Researcher: The target is a DUF3168 domain-containing protein, or one domain of it: MNILPVVPTLRADPNVTALLGNNPLKVFEDIAPTGTAFPYAVWSVVTANPENNLDCAANIDHVSFQIVVYDSNQKRAYDIRAAIRTSLEPYCYVTSIHPNHFERILDTNVFGRGFDANWWLDR

The starting minibinder is: SALAELRRKAAAAFPEPGLSEAELSARARRIEGFEFLKVIPRPLPDKIRYLIPFRSRRSGEILAVAKDNPKN

The two are predicted to dock like this:
């Protein structure tokens, strides 16, 4: 059961699917399958708290999540993060942009580019 | 609590129905003790719900209220 509609939202956006594929979309919860080729993105819930007592009498969950793009091409990683942010931002609040991440794994440069956001879900 | 205080102040700031996103934003910026962050419109079948997150100036905690408007 997915708490957040991250994948459906991104799959509906042609600017994202042009970069991360369509059927499959290379956006994964928690962990990408072994051997997934760059680029891809991974998102995960950080915290999830129920918020009761809103004016509309609806129960709403306050969900904090992150999403990180991994790529061997630095500019492409930035561009994919920007496309993902643009696609998700109408529905959530971006709280921070992650510091730049880089590591060399074997002979491959790996760039990580991500952000944290809050998404309030109706129950 | 901080959420209860925010809800009370928001109820006082937006009592009437039908406020636009821009009107909600302008009033939300004036709520004392809380930093306005954004208005997130969420269309529903019979109404539009505006989710309005704030940051508490006292604690830094992010809290939100909802304002529902009749169908547009």
């Amino acid at each position: 059961m997915n708490i957040l509609p991250v994948v459906p939202t991104l799959r509906a956006d042609p600017n994202v699917t042009a970069l991360l594929g369509n059927n499959p979309l290379k956006v994964f919860e928690d962990i990408a399958p072994t051997g997934t080729a760059f680029p891809y993105a991974v998102w995960s819930v950080v915290t999830a708290n129920p918020e009761n007592n809103l004016d509309c009498a609806a129960n709403i969950d306050h969900v904090s999540f992150q999403i990180v793009v991994y790529d061997s091409n630095q500019k492409r990683a930035y561009d994919i993060r920007a496309a993902i942010r643009t696609s998700l931002e109408p529905y959530c609040y971006v709280t921070s942009i992650h510091p730049n991440h880089f590591e060399r794994i074997l002979d491959t440069n790996v760039f990580g580019r991500g952000f944290d956001a809050n998404w309030w879900l109706d129950r | 609590s901080a959420l209860a205080e925010l809800r009370r102040k928001a109820a006082a700031a937006f009592p009437e129905p039908g406020l636009s996103e821009a009107e909600l934003s302008a009033r939300a910026r004036r709520i004392e003790g809380f930093e306005f962050l954004k208005v997130i419109p969420r269309p529903l079948p019979d109404k539009i719900r505006y989710l309005i997150p704030f940051r508490s100036r006292r604690s830094g905690e992010i809290l939100a209220v909802a304002k529902d408007n009749p169908k547009n």

Where do they meet?

Modeller: Mainly around the target's strand residues Trp120 and Tyr93, with Asp122 and the helical stretch Glu89 to Tyr91 nearby, and at its loop from Glu51 to Cys56. The binder presents three strands and its first helix. All structures and binding effects here are computed, not measured. Each step mutates the incumbent, the best design so far, and is judged against it.

Researcher: Take arginine 42 to lysine, proline 53 to glutamate and arginine 55 to tyrosine. Arg42 hydrogen-bonds to the target's Trp120 backbone and salt-bridges its Asp122, Pro53 rests on Trp120, and Arg55 grazes the target's Tyr93. Keep, cut or indifferent?

Modeller: Cut; predicted binding worsens greatly, with no reliable placement on the target. Glutamate may suit the tryptophan ring poorly, but the three mutations can't be separated.

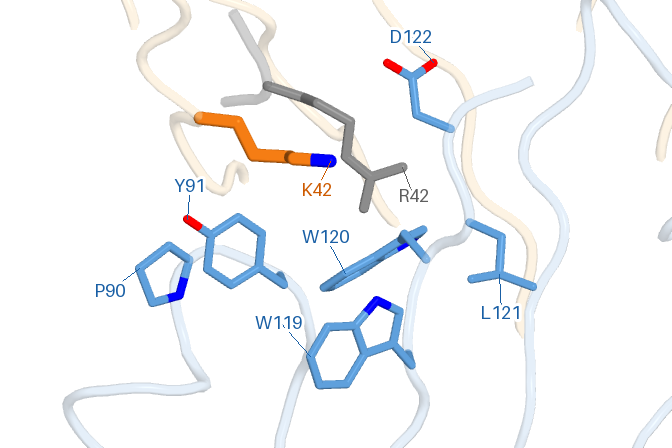
Arginine 42 to lysine near target Trp120 and Asp122, with the old side chain gray, the new one orange and target residues blue. Here and below, any dashes link polar atoms that lie close in one sampled model; the text goes by what most predictions agree on, which may be fewer bonds.

Researcher: Lys38, on the first strand, hydrogen-bonds to the backbone of target Glu89 and Cys92 and lies against Tyr93. With lysine 38 to valine, is binding tighter, looser or the same?

Modeller: Much looser, as modelled, and the binding position becomes uncertain. Valine has neither lysine's reach nor its amino group, so losing those hydrogen bonds is the likely cause.

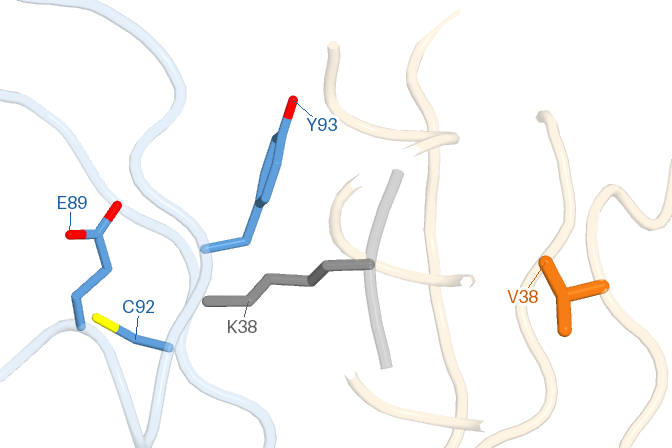
Lysine 38 to valine, overlaid on the earlier pose, with target Glu89, Cys92 and Tyr93.

Researcher: Ile62, on the third strand, contacts target Trp120. Is binding preserved with isoleucine 62 to proline?

Modeller: No, it's predicted to fall sharply, and no convincing complex forms. Proline lacks a backbone NH and restricts the chain, so it probably distorts the strand.

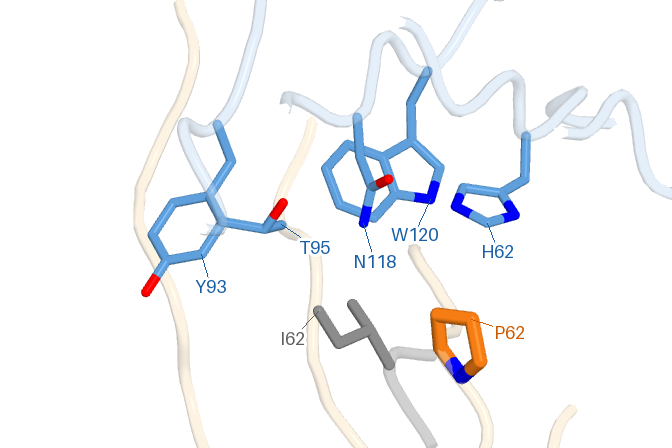
Isoleucine 62 to proline near target Tyr93 and Trp120.

Researcher: Leu51, on the second strand, only brushes target Ile60 and Trp120. Would dropping leucine 51 to isoleucine mean missing a better binder?

Modeller: Yes, it's predicted to bind better and becomes the incumbent. Ile51 now packs against Trp120. Branching closer to the backbone suits a strand and probably brings the side chain nearer the ring.

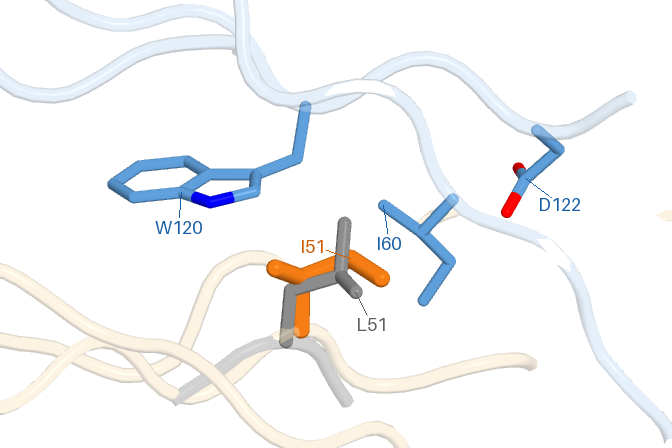
Leucine 51 to isoleucine with target Ile60, Trp120 and Asp122.

Researcher: Leu37 lies on target Tyr93, Leu44 grazes target Asp122, and Arg49 salt-bridges that aspartate. Are leucine 37 to lysine, leucine 44 to isoleucine and arginine 49 to alanine together expected to increase affinity?

Modeller: No; a large decrease is expected, without a trustworthy docked arrangement. Alanine can't form the salt bridge, and lysine brings charge to a hydrophobic contact. Either could be responsible.

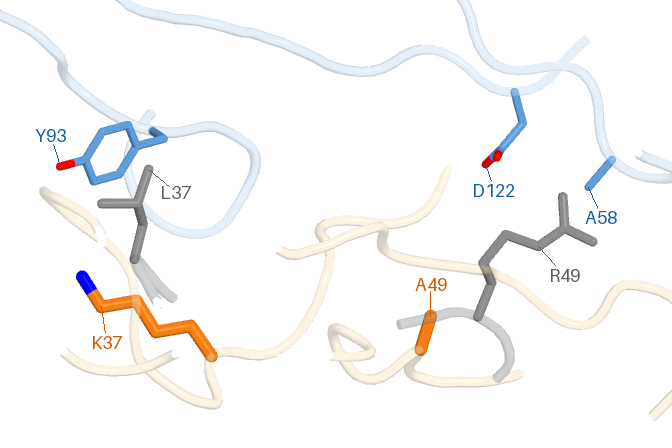
Leucine 37 to lysine and arginine 49 to alanine, overlaid on the earlier pose, with target Tyr93 and Asp122.

Researcher: Give me a call on arginine 7 to glutamine, arginine 42 to phenylalanine and proline 53 to phenylalanine. Arg7, in the first helix, now just skims target Glu51 and Asn53; the others still engage Trp120, and Arg42 also Asp122.

Modeller: Cut; modelled binding is far worse and the binder's placement is unresolved. Phenylalanine can't supply arginine's polar contacts, and two added rings may crowd Trp120, though no mutation is isolated.

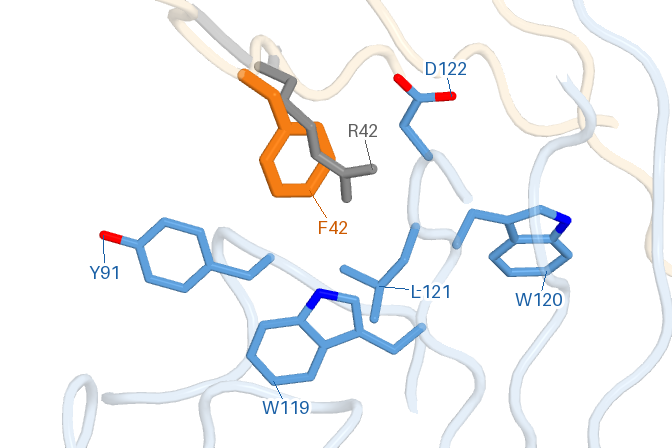
Arginine 42 to phenylalanine near target Trp120 and Asp122.

Researcher: What's the verdict on leucine 3 to arginine, arginine 42 to glutamine and proline 53 to valine? Leu3, in the first helix, hardly reaches target Glu51, and the other two have the contacts just described.

Modeller: Tighter, by prediction, so all three carry forward. Arg3 salt-bridges Glu51. Gln42 gives up the Asp122 salt bridge but keeps the hydrogen bond to Trp120's backbone, and Val53 sits on the ring. Binder Ala10 and Phe14 also gain contact with target Leu54, and Ala64 a backbone hydrogen bond to Glu51. The credit is shared, but the salt bridge from 42 appears dispensable here.

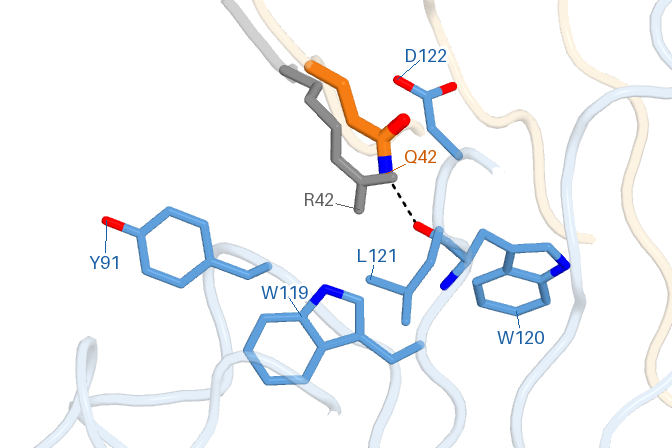
Arginine 42 to glutamine near target Trp120 and Asp122.

Researcher: On the third strand, Val65 touches target Leu54, while Pro70 has no lasting contact. Is binding preserved with valine 65 to alanine and proline 70 to lysine?

Modeller: Yes, essentially preserved in the prediction, and the incumbent stays. Ala65 still meets Leu54 and Lys70 makes no stable contact, so a methyl group seems enough at 65.

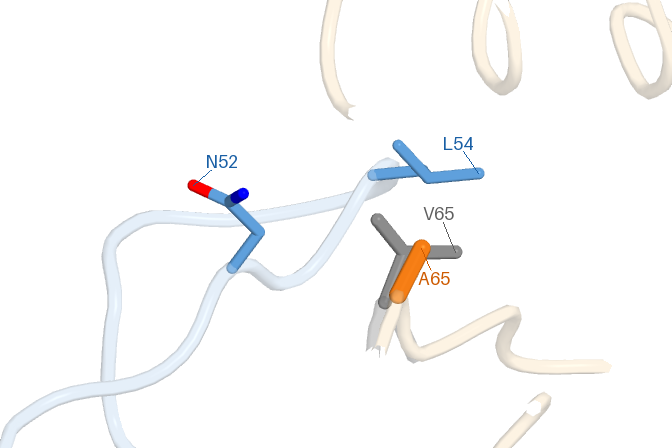
Valine 65 to alanine with target Asn52 and Leu54.

Researcher: Now lysine 9 to serine, proline 43 to aspartate and valine 65 to alanine. Of these, only Val65 holds a target contact, with Leu54. Would skipping this step miss a better binder?

Modeller: Yes, computed binding improves, and this is the new incumbent. Ala65 keeps Leu54, Ser9 and Asp43 form no persistent contacts, and binder Arg7 regains a hydrogen bond to the target's Asn53 backbone. The mutated residues' own contacts don't explain the gain.

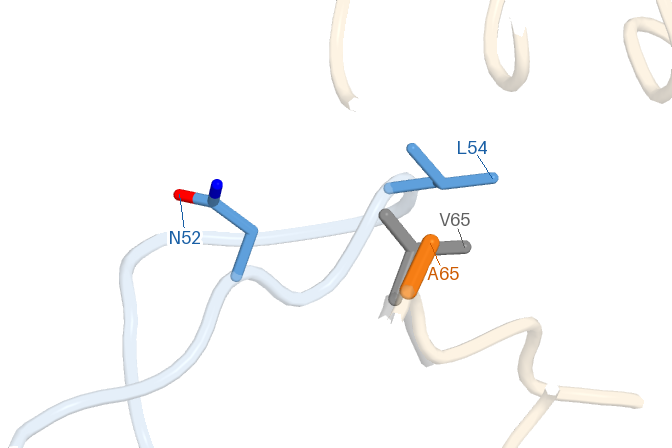
Valine 65 to alanine beside the target's loop residues Asn52 and Leu54.

Researcher: Gln42 bonds to target Trp120's backbone, and Lys47 skims target Asn59. Are glutamine 42 to glutamate and lysine 47 to arginine expected to raise affinity?

Modeller: No; a large drop is expected. Glu42 loses that hydrogen bond and places a negative charge near target Asp122. Arg47 finds no regular partner, and binder Asp68 loses its bond to target Asn53. Repulsion and the missing donor at 42 are plausible causes, though unproven in a pair.

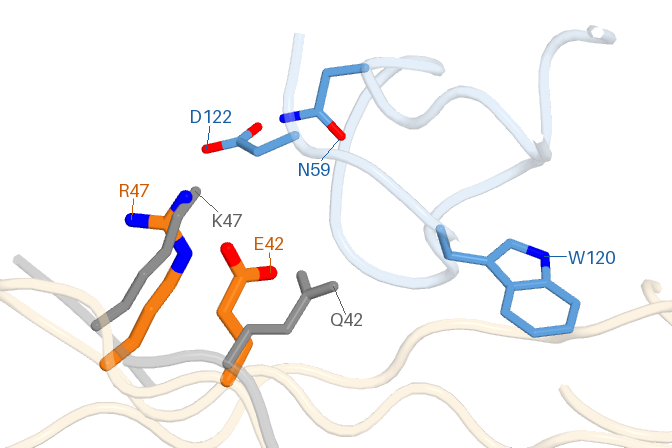
Glutamine 42 to glutamate and lysine 47 to arginine with target Asn59, Trp120 and Asp122.

Researcher: Arg7 leans on target Asn52 and bonds to Asn53's backbone. Ala64 touches target Glu51 and Trp120, with its backbone bonded to Glu51. Keep or cut arginine 7 to lysine with alanine 64 to lysine?

Modeller: Cut; predicted binding is much weaker, with no dependable binding mode. A lysine may not fit where alanine sits so close, and the change at 7 could contribute.

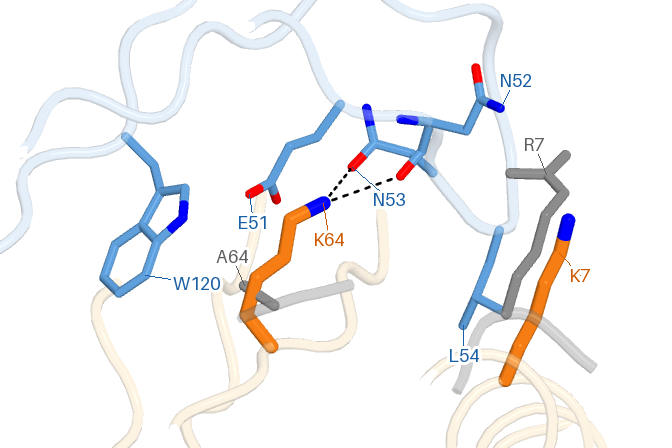
Alanine 64 to lysine and arginine 7 to lysine with target Glu51, Asn52, Asn53 and Trp120.

Researcher: Leu37 rests on target Tyr93. Is leucine 37 to isoleucine tighter, looser or the same?

Modeller: About the same, as modelled, so Leu37 stays. Ile37 keeps the contact, and binder Ile62 also reaches Tyr93. Either hydrophobic shape seems to serve.

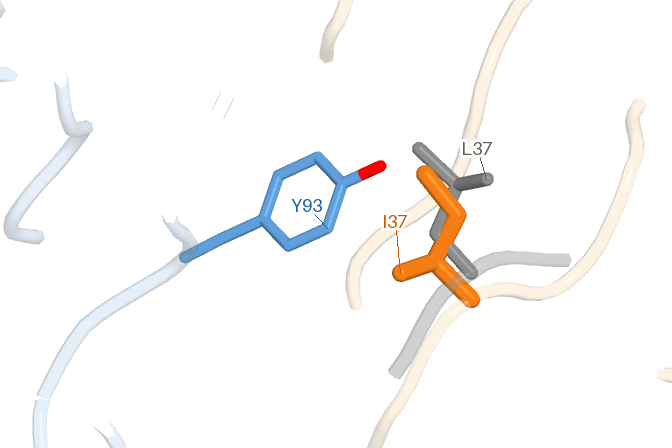
Leucine 37 to isoleucine with target Tyr93.

Researcher: Consider alanine 64 to glycine with aspartate 68 to glutamine. Ala64 still touches target Glu51 and Trp120. Asp68 hydrogen-bonds to target Asn53 and, through its backbone, to target Asp55, lying against that like charge. Is binding preserved?

Modeller: Preserved and improved, in the prediction; both join the incumbent. Gln68 keeps those contacts without the charge. Gly64 retains the backbone bond to Glu51 but loses alanine's packing, and binder Ile62 leaves Trp120. Relieved repulsion probably helps, though glycine's share is unknown.

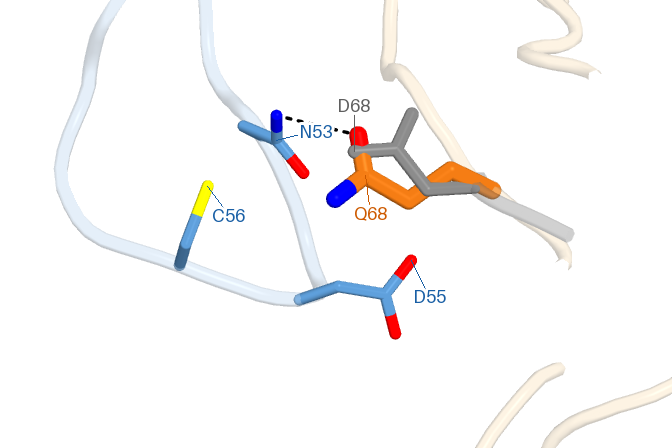
Aspartate 68 to glutamine with target Asn53, Asp55 and Cys56.

Researcher: Ala11, in the first helix, is at the edge of target Leu54. Would dropping alanine 11 to proline forfeit a better binder?

Modeller: No, drop it; predicted binding declines. Pro11 does pack against Leu54, but binder Lys67 loses Leu54 and Gln68 loses its bond to target Asn53. Proline may bend the helix and unsettle those contacts.

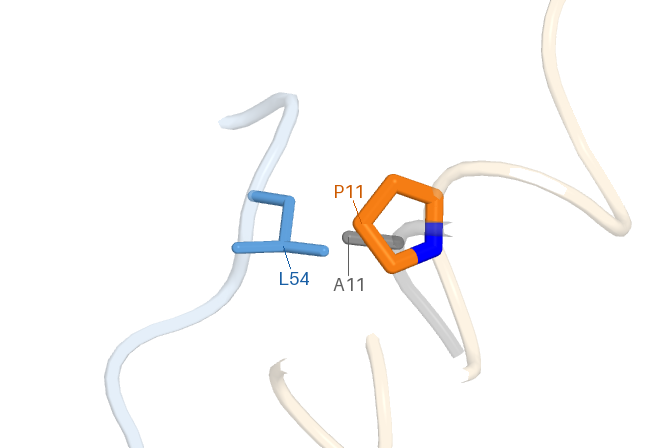
Alanine 11 to proline with target Leu54.

Researcher: Are serine 20 to threonine, glycine 64 to alanine and glutamine 68 to aspartate expected to increase affinity? Ser20 is in a loop without steady contacts, Gly64 bonds to target Glu51, and Gln68 to target Asn53 and Asp55.

Modeller: No; a decrease is expected. Thr20 adds no contact. Ala64 packs on Glu51 and Trp120 again, and binder Ile62 returns to Trp120, but Asp68 restores the like charge beside Asp55. That fits repulsion outweighing the extra packing, without isolating it.

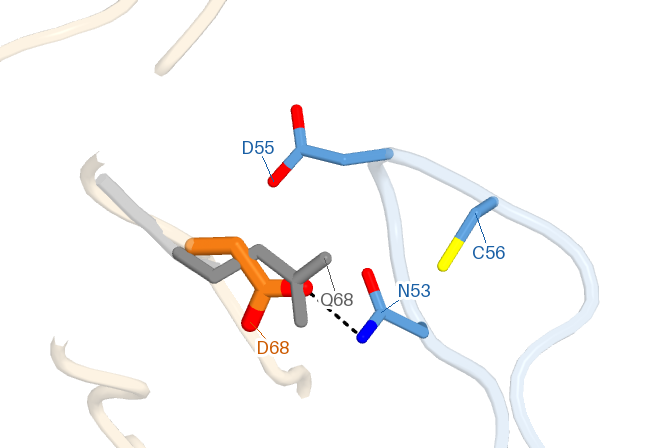
Glutamine 68 to aspartate with target Asn53, Asp55 and Cys56.

Researcher: Give me a call on leucine 37 to isoleucine, lysine 38 to arginine and glutamine 68 to lysine. Leu37 and Lys38 touch target Tyr93, Lys38 bonds to the Glu89 and Cys92 backbone, and Gln68 holds target Asn53 and Asp55.

Modeller: Cut; computed binding worsens. Ile37 keeps Tyr93, but Arg38 retains only the Glu89 bond, and Lys68 loses Asn53. Binder Ile62 gains Tyr93 and Trp120, while Val53 loses Tyr93 and Lys67 its packing on Asp55. Ile37 alone is neutral, which points to 38, 68 or both.

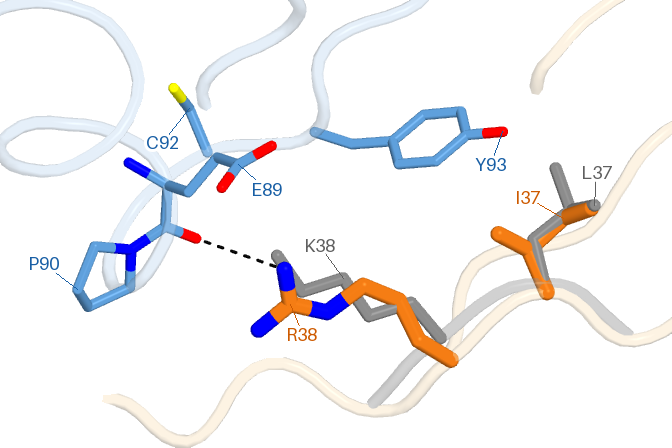
Lysine 38 to arginine and leucine 37 to isoleucine with target Glu89, Cys92 and Tyr93.

Researcher: Which design comes out best?

Modeller: The one carrying Arg3, Ser9, Gln42, Asp43, Ile51, Val53, Gly64, Ala65 and Gln68. It is predicted to bind far better than the start, with a confidently modelled interface: SARAELRRSAAAAFPEPGLSEAELSARARRIEGFEFLKVIPQDLPDKIRYIIVFRSRRSGEILGAAKQNPKN

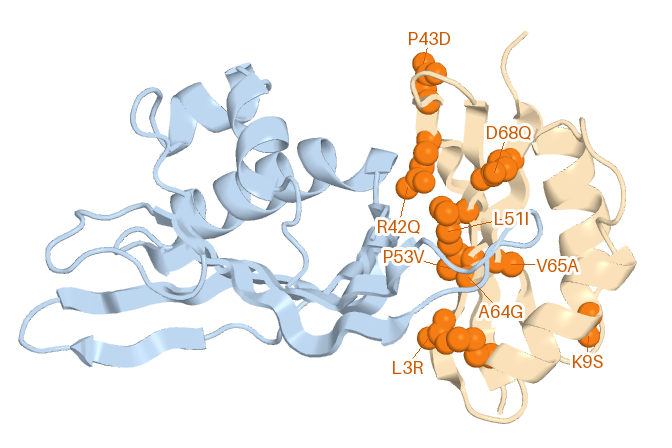
The final complex, with the target pale blue, the binder pale orange and side chains that differ from the start as orange spheres.

Researcher: What does this target want from a binder?

Modeller: The predictions favor aliphatic side chains on its Trp120 and Tyr93, from binder Ile40, Ile51, Val53 and leucine or isoleucine at 37. They favor lysine at 38 for the backbone of target Glu89 and Cys92, and a hydrogen-bond donor such as glutamine at 42 for Trp120's backbone. Binder Arg3, Arg49 and Lys67 pair with target Glu51, Asp122 and Asp55, respectively.

Along the target's loop, they favor small residues at 64 and 65, backbone hydrogen bonds from 64, 66 and 68, and neutral glutamine at 68, with binder Ala10 and Phe14 covering target Leu54. They disfavor acids at 42 and 68, proline at 11 or 62, and replacing Lys38. Bulk at 64 and charge at 37 or 53 also look risky, though those appear only in combinations.